# Designing a minibinder against an RNA 2',3'-cyclic phosphodiesterase

The target is an RNA 2',3'-cyclic phosphodiesterase from Bacteroidota. The site is a helical surface where a hydrophobic patch is bordered by charged side chains.

Target sequence: MRLFIAIPIPSSGMASRLSAHFRGMLARESIVWTKPENYHLTLLFLGDIPEKYVSDILELMGAVAYDVDPFTLRVEKVGLFGSRYAPRVIWVGAQPTEILTTLHERLSKVMEEVGYVADRQNFVPHLTLGRIKKVADKKQLQRVLESQREALLYSGKVEEIVLYESVLSREGPIYTVKGVSPLGC

Starting binder, 71 residues: MRVRRRYPSSGSRGPARRRVFYFPDRIVVELTFENLVYYVEVPTPRPTHRAELRARAFAALLELRLRAEAR

Co-folded model of the target and the binder:
Amino acid sequence: MRLFIAIPIPSSGMASRLSAHFRGMLARESIVWTKPENYHLTLLFLGDIPEKYVSDILELMGAVAYDVDPFTLRVEKVGLFGSRYAPRVIWVGAQPTEILTTLHERLSKVMEEVGYVADRQNFVPHLTLGRIKKVADKKQLQRVLESQREALLYSGKVEEIVLYESVLSREGPIYTVKGVSPLGC
Amino acid sequence: MRVRRRYPSSGSRGPARRRVFYFPDRIVVELTFENLVYYVEVPTPRPTHRAELRARAFAALLELRLRAEAR
């Protein structure tokens, strides 16, 4: 099973409006947009895990969640990942980075009990809006994103973290909830 | 974190050591870090696999905190 731990992000309201704006303004670009029902902030990618370990993963998640209080998440400020010559990912930042990084680090640590090996890459909490396949008009891309650099897509209380299974379909990834861990519980 | 014991030494930054002890009513993980011994206790009516995993997770989280404080 392909598993990851995340915070789901509602796609209604401001997020929906910004998504529609980018799809319209960047229609010339070759971009694979994240489906609004799939909006999430990944805390930890587990990769391919045997199904028999799902209950162990949920127990370990619960131990981490127990010691972290519910908090207000802000999904805000649009940016690009990639090189200046080949931008690859349109993303939105997330706050507070300290709490989100703490969750990531603690999850990474406890998942060693099921054989998880931490990636040495930095953790940057974010929502992925789209993956760029080919850029037709780089100046237009930069102007559209810069006009929304300070955008707020979501502000709301996080009361739980979620274990998802990812299954790739012809229409993109399908995420299935495998379990939930309440924060502060 | 119940019992703490400090040894008079220069300290070591080697890997933390853990031992798991099973009691009828709790699981205890002994964590040795930088010449101090810490005990993490998880009450349980039985020493099940899930209770052990929870105790090991709490001990791992304690180690993470101790390493951060040592910097």

The patch includes the target's Leu60, Ala63, Val64, Tyr66 and Val110, with Asp56, Glu59, Glu105, Arg106, Lys109 and Glu113 around it. The binder meets it mainly through a helix, helped by Arg18 on its first strand.

All structures and binding changes here are computed predictions, not experimental observations. Each step is compared with the parent sequence, meaning the best design so far.

## Step 1: Arg50 to Ser, Arg67 to Glu, Ala68 to Lys

On the binder's helix, Arg50 forms a salt bridge with the target's Glu59, while Arg67 and Ala68 make no lasting contact. Would you class these substitutions as affinity-enhancing, affinity-reducing or neutral?

Affinity-enhancing, by prediction, and this becomes the parent sequence. Ser50 only grazes the target's Glu59, but Glu67 now pairs with its Lys109 and Lys68 with its Glu105. These complementary charges probably outweigh the lost bridge, though no one substitution can take the credit.

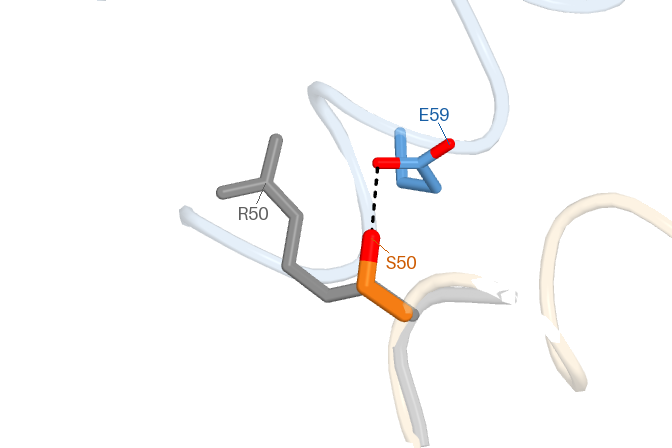
Binder Arg50 to Ser beside target Glu59, with the old side chain gray, the new one orange and target residues blue. Throughout, dashed lines are the polar contacts of just the one model drawn; a bond that most other predictions lack is treated as absent in the text.

## Step 2: Leu53 to Glu, Ala60 to Met, Leu64 to Phe

The binder's Leu53 rests against target Asp56 and Leu60, its Ala60 against Lys109, and its Leu64 against Glu105, Arg106 and Lys109. Is there any binding benefit from replacing them?

None: they are a large predicted liability, and the variant has no reliable placement on the target. A glutamate among the target's acids may be repelled, and the larger side chains may not fit.

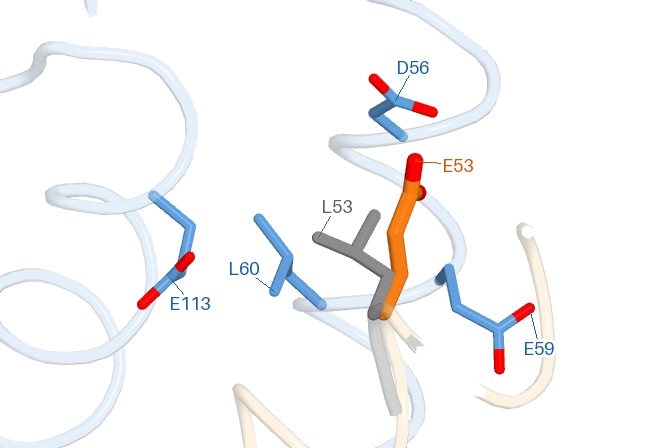
Binder Leu53 to Glu, overlaid on the parent's pose, with target Asp56, Glu59, Leu60 and Glu113.

## Step 3: His49 to Asn, Ala60 to Met, Glu67 to Gln

Binder His49 hydrogen-bonds to target Asp56, while binder Ala60 and Glu67 both meet target Lys109. What happens to binding with these substitutions?

It is predicted to deteriorate. Met60 reaches the target's Lys109, Val110 and Glu113, but Asn49 and Gln67 disengage. Target Glu113 also gains binder Leu53 while losing Arg18 and Arg56. The added packing apparently cannot repay the lost polar interactions.

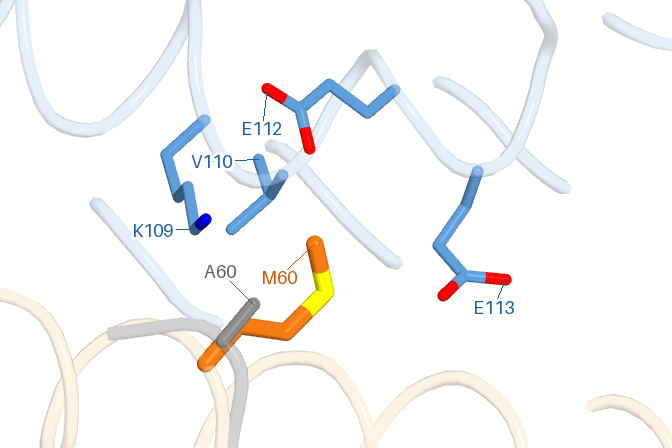
Binder Ala60 to Met with target Lys109, Val110, Glu112 and Glu113.

## Step 4: Leu64 to Asn, Glu67 to Gln

Binder Leu64 lies against target Glu105, Arg106 and Lys109, and binder Glu67 pairs with that lysine. How would you categorise these substitutions?

As strongly affinity-reducing in the model. Both amides merely brush target Lys109, which also loses its bridge to binder Glu63. Long charged side chains have hydrocarbon stems, which leucine probably covers better than a small polar residue can.

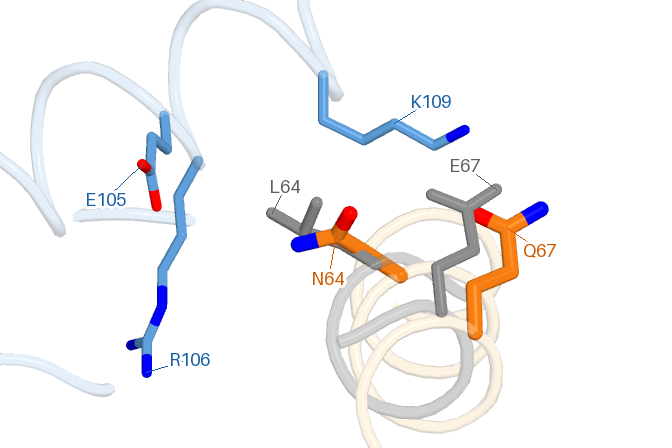
Binder Leu64 to Asn and Glu67 to Gln with target Glu105, Arg106 and Lys109.

## Step 5: Leu53 to Tyr, Ala57 to Ile

Binder Leu53 touches target Asp56 and Leu60, and binder Ala57 sits against target Val110. Does more bulk bring any binding benefit?

No, the predicted cost is large, and the binder's position becomes uncertain. The helix probably lies too close to the target here to accommodate both enlargements.

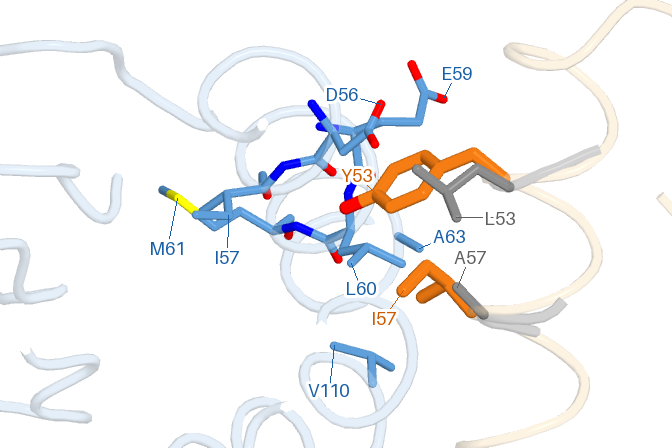
Binder Leu53 to Tyr and Ala57 to Ile, overlaid on the parent's pose, with target residues including Asp56, Leu60 and Val110.

## Step 6: Glu63 to Tyr, Lys68 to His

Binder Glu63 bridges to target Lys109, and binder Lys68 to target Glu105. What becomes of binding when rings replace them?

The model expects it to weaken. Tyr63 only skims the lysine, and His68 loses touch with the target. The bridges from binder Arg18 and Glu67 also go, although Leu53 gains target Glu113. Largely uncharged rings seem poor replacements for charge partners.

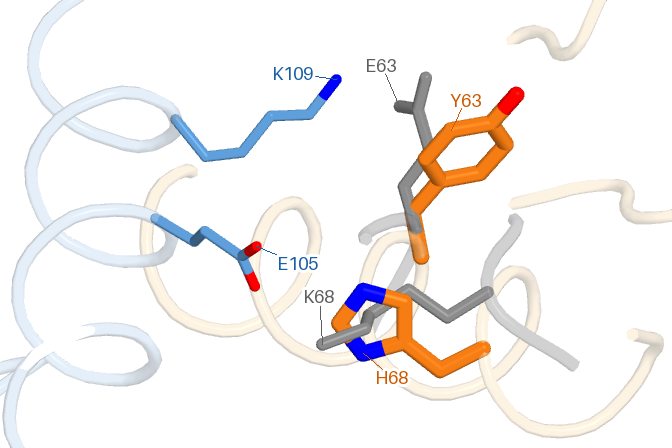
Binder Glu63 to Tyr and Lys68 to His with target Glu105 and Lys109.

## Step 7: Leu61 to Gln, Glu63 to Asn, Glu67 to Thr

Binder Leu61 nestles among target Val64, Arg106 and Val110, while binder Glu63 and Glu67 pair with target Lys109. Do these substitutions enhance affinity, reduce it or leave it level?

They reduce predicted affinity. Gln61 keeps leucine's neighbours and adds a hydrogen bond to the backbone of target Ala63, and binder Arg17 replaces Arg18 at target Glu113. However, binder Asn63, Thr67 and even Leu64 make no firm contact with target Lys109, a likely source of the loss.

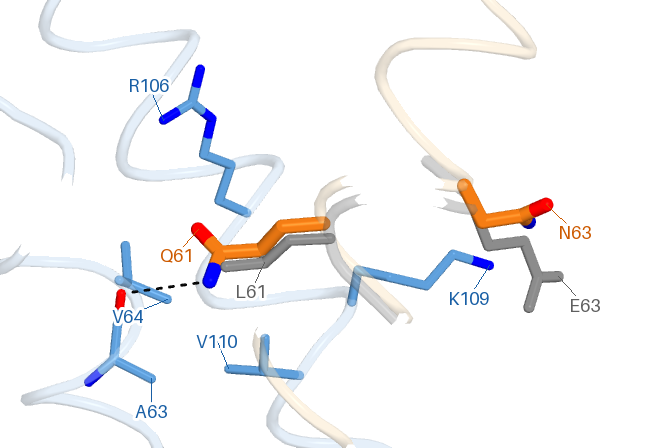
Binder Leu61 to Gln and Glu63 to Asn with target Ala63, Val64, Arg106, Lys109 and Val110.

## Step 8: Ser50 to His, Arg54 to Lys, Arg56 to Tyr

Binder Ser50 grazes target Glu59, binder Arg54 forms a salt bridge with it, and binder Arg56 leans on target Glu113. Is there any binding benefit here?

None is predicted. The variant fares far worse and cannot be placed with confidence. Lysine keeps the charge but lacks arginine's broad hydrogen-bonding group, and tyrosine removes a positive charge beside an acid; either could matter.

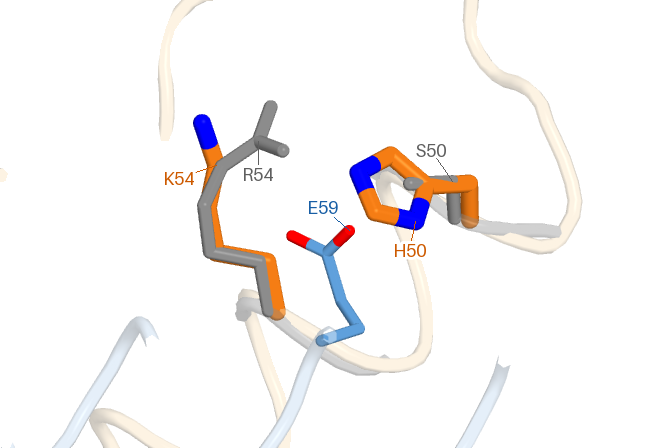
Binder Arg54 to Lys and Ser50 to His, overlaid on the parent's pose, with target Glu59.

## Step 9: Leu53 to Tyr, Ala57 to Tyr, Leu61 to Trp

These binder residues line the hydrophobic patch, touching target Leu60, Val110 and Val64 among others. What happens to binding when all become aromatic?

Predicted binding falls sharply, and no dependable arrangement emerges. As in step 5, crowding is the likely cause: a hydrophobic side chain must also fit.

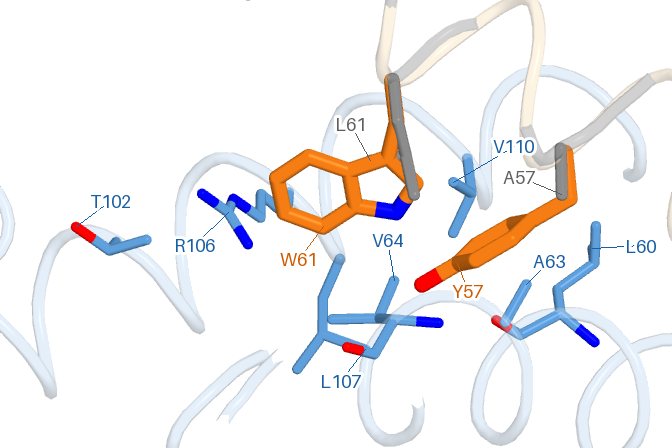
Binder Leu61 to Trp and Ala57 to Tyr, overlaid on the parent's pose, with target residues including Leu60, Val64, Arg106 and Val110.

## Step 10: Ser50 to Asp, Phe58 to Leu, Glu63 to Asn

Binder Ser50 is near target Glu59, binder Phe58 covers target Ala63 and Tyr66, and binder Glu63 pairs with target Lys109. Which category fits these substitutions?

Strongly affinity-reducing, the model says, with the binder's placement unresolved. Aspartate may repel the nearby target acids, leucine offers less surface than phenylalanine, and asparagine cannot form a salt bridge.

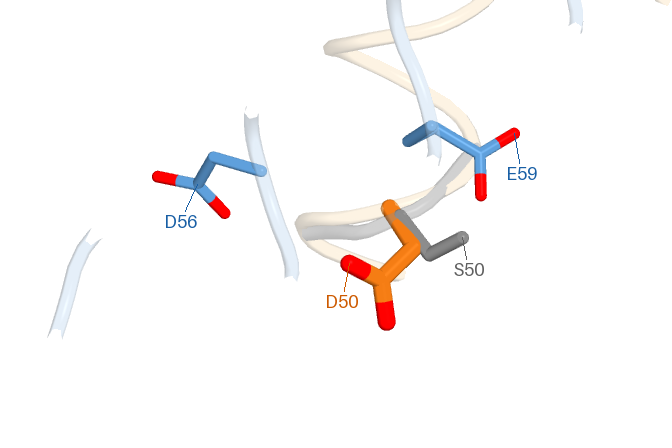
Binder Ser50 to Asp, overlaid on the parent's pose, with target Asp56 and Glu59.

## Step 11: Leu53 to Trp, Glu63 to Gln, Glu67 to Tyr

Binder Leu53 contacts target Asp56 and Leu60, and both binder glutamates engage target Lys109. Does binding benefit?

No, these are a heavy predicted liability, leaving no trustworthy model of the complex. Tryptophan may crowd one end of the interface while the other loses its charge pairing.

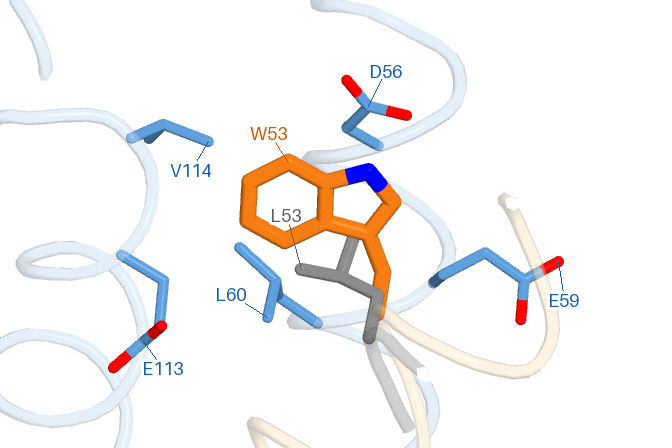
Binder Leu53 to Trp with target Asp56, Glu59, Leu60, Glu113 and Val114.

## Step 12: Arg18 to Gln, Leu61 to Tyr, Leu64 to Ile

Binder Arg18 bridges to target Glu113, close to Lys109, and the binder's leucines flank target Arg106. How does binding respond?

It is expected to deteriorate greatly, and the model cannot settle where the binder sits. Besides the missing charge, shape may matter: tyrosine is longer than leucine, and isoleucine branches nearer the backbone.

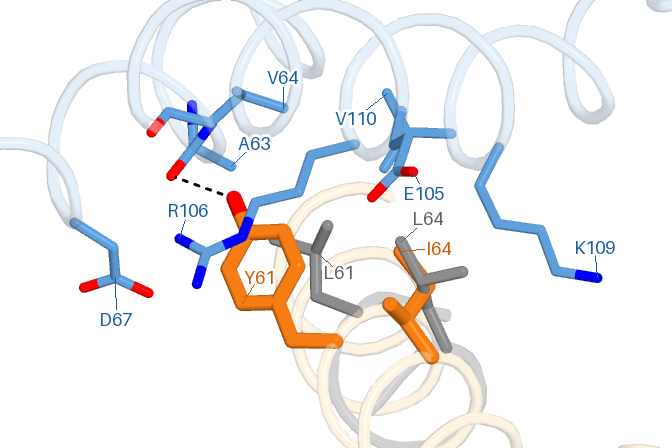
Binder Leu61 to Tyr and Leu64 to Ile with target residues including Val64, Arg106, Lys109 and Val110.

## Step 13: Arg56 to Asn, Glu63 to Trp, Leu64 to Asn

Binder Arg56 touches target Glu113, while binder Glu63 and Leu64 both contact target Lys109. Are these substitutions enhancing, reducing or neutral for affinity?

Strongly reducing, by prediction, with no convincing bound arrangement. Asn64 also featured in step 4's large loss, which casts suspicion on it without clearing the other substitutions.

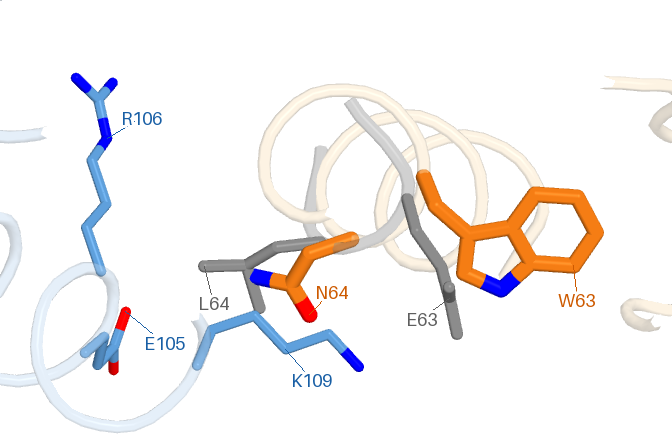
Binder Leu64 to Asn and Glu63 to Trp with target Glu105, Arg106 and Lys109.

## Step 14: His49 to Met, Leu64 to Gly

Binder His49 hydrogen-bonds to target Asp56, and binder Leu64 covers target Glu105, Arg106 and Lys109. Is anything gained in binding?

No, the predicted penalty is large. Neither new residue holds a contact, and the bridges from binder Glu63 and Glu67 to target Lys109 vanish, although binder Leu53 reaches target Glu113. Glycine removes the packing surface and may also loosen the helix.

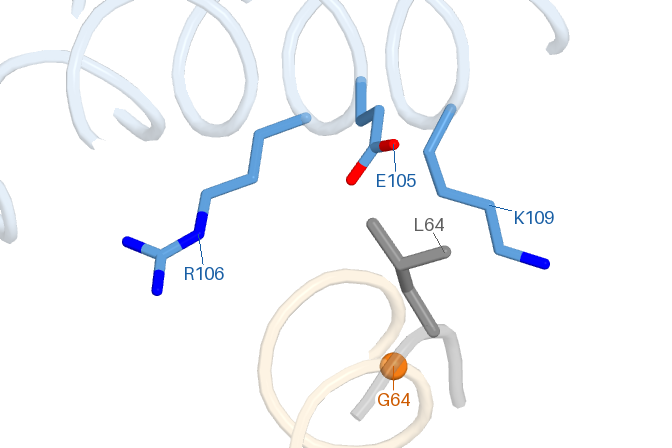
Binder Leu64 to Gly with target Glu105, Arg106 and Lys109.

## Step 15: Leu36 to Arg, Thr48 to Asn

Binder Leu36, on the third strand, and Thr48, in the loop before the helix, make no lasting contact with the target. What happens to binding when they change?

It is predicted to improve, and this becomes the parent sequence. Neither new residue engages the target, so their contacts do not explain the gain. Binder Ser50 now hydrogen-bonds to target Glu59, and an indirect effect on the binder's structure is possible.

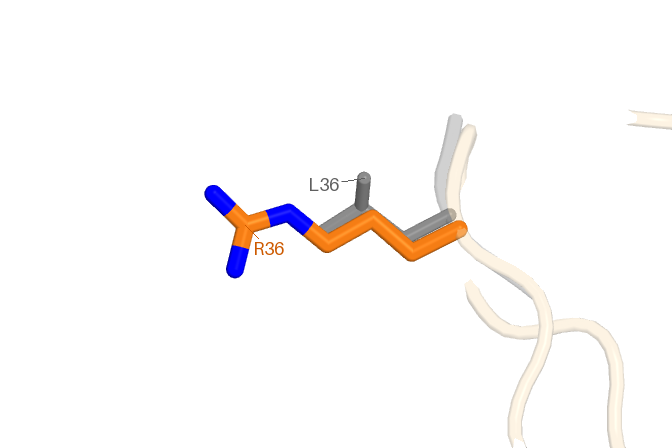
Binder Leu36 to Arg, with no target residue near enough to be drawn.

## Step 16: Arg18 to Glu, Glu63 to Ile

Binder Arg18 pairs with target Glu113 but lies near the like-charged Lys109, which binder Glu63 engages. How would you classify these substitutions?

As greatly reducing predicted affinity. Glu18 now faces a like charge in target Glu113, Ile63 hardly reaches the lysine, and binder Ser50 loses its hydrogen bond. The reversal seems to trade one repulsion for another while sacrificing a salt bridge.

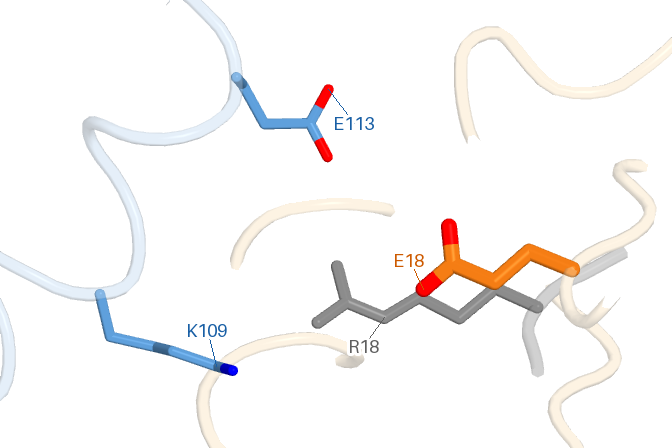
Binder Arg18 to Glu with target Lys109 and Glu113.

## Step 17: Ala60 to Arg, Glu63 to Ala

Binder Ala60 lightly touches target Lys109 and Val110, and binder Glu63 bridges to that lysine. Is there any binding benefit?

None: the computed loss is large. Arg60 forms salt bridges with target Glu112 and Glu113, but brings positive charge beside Lys109 just as Ala63 abandons it. Binder His49 also loses its packing against target Asp56. The new bridges apparently cannot compensate.

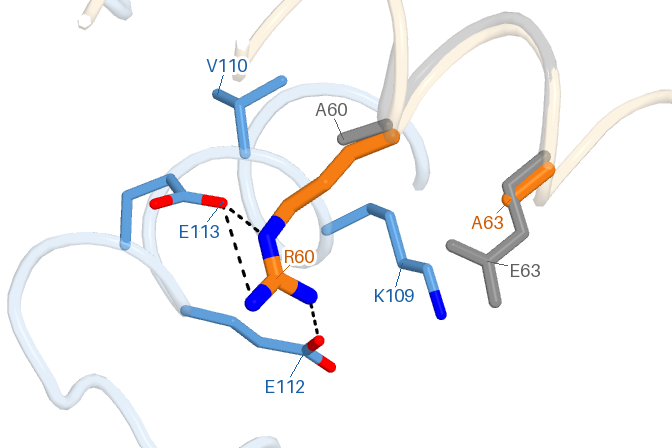
Binder Ala60 to Arg and Glu63 to Ala with target Lys109, Val110, Glu112 and Glu113.

## The resulting design

The best design comes from step 15 and carries Leu36 to Arg, Thr48 to Asn, Arg50 to Ser, Arg67 to Glu and Ala68 to Lys. It is predicted to bind far better than the starting binder, with a confidently modelled interface.

Final sequence: MRVRRRYPSSGSRGPARRRVFYFPDRIVVELTFENRVYYVEVPTPRPNHSAELRARAFAALLELRLEKEAR

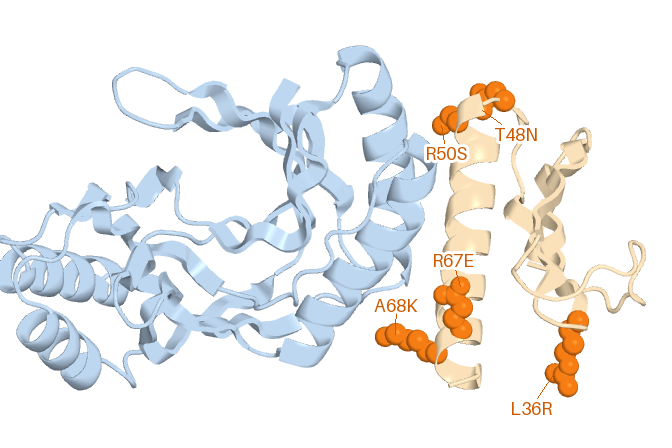
The final complex, with the target pale blue, the binder pale orange and side chains that differ from the start as orange spheres.

## What this target wants from a binder

Every step combines substitutions, so preferences at individual positions are inferences. The predictions favor a closely fitted hydrophobic helix face: binder Leu53 on target Leu60, a small Ala57 on Val110, Phe58 on Ala63 and Tyr66, Leu61 beside Val64, and Leu64 across Glu105, Arg106 and Lys109.

Around that face, they favor matched charges. Binder Glu63 and Glu67 serve target Lys109, binder Lys68 serves Glu105, Arg54 serves Glu59, and Arg18 and Arg56 lie by Glu113. Binder His49 and Ser50 supply hydrogen bonds to target Asp56 and Glu59.

The predictions argue against enlarging binder positions 53, 57, 60 or 61, replacing Leu64, placing acids beside the target's acids, or stripping target Lys109 of its acidic partners.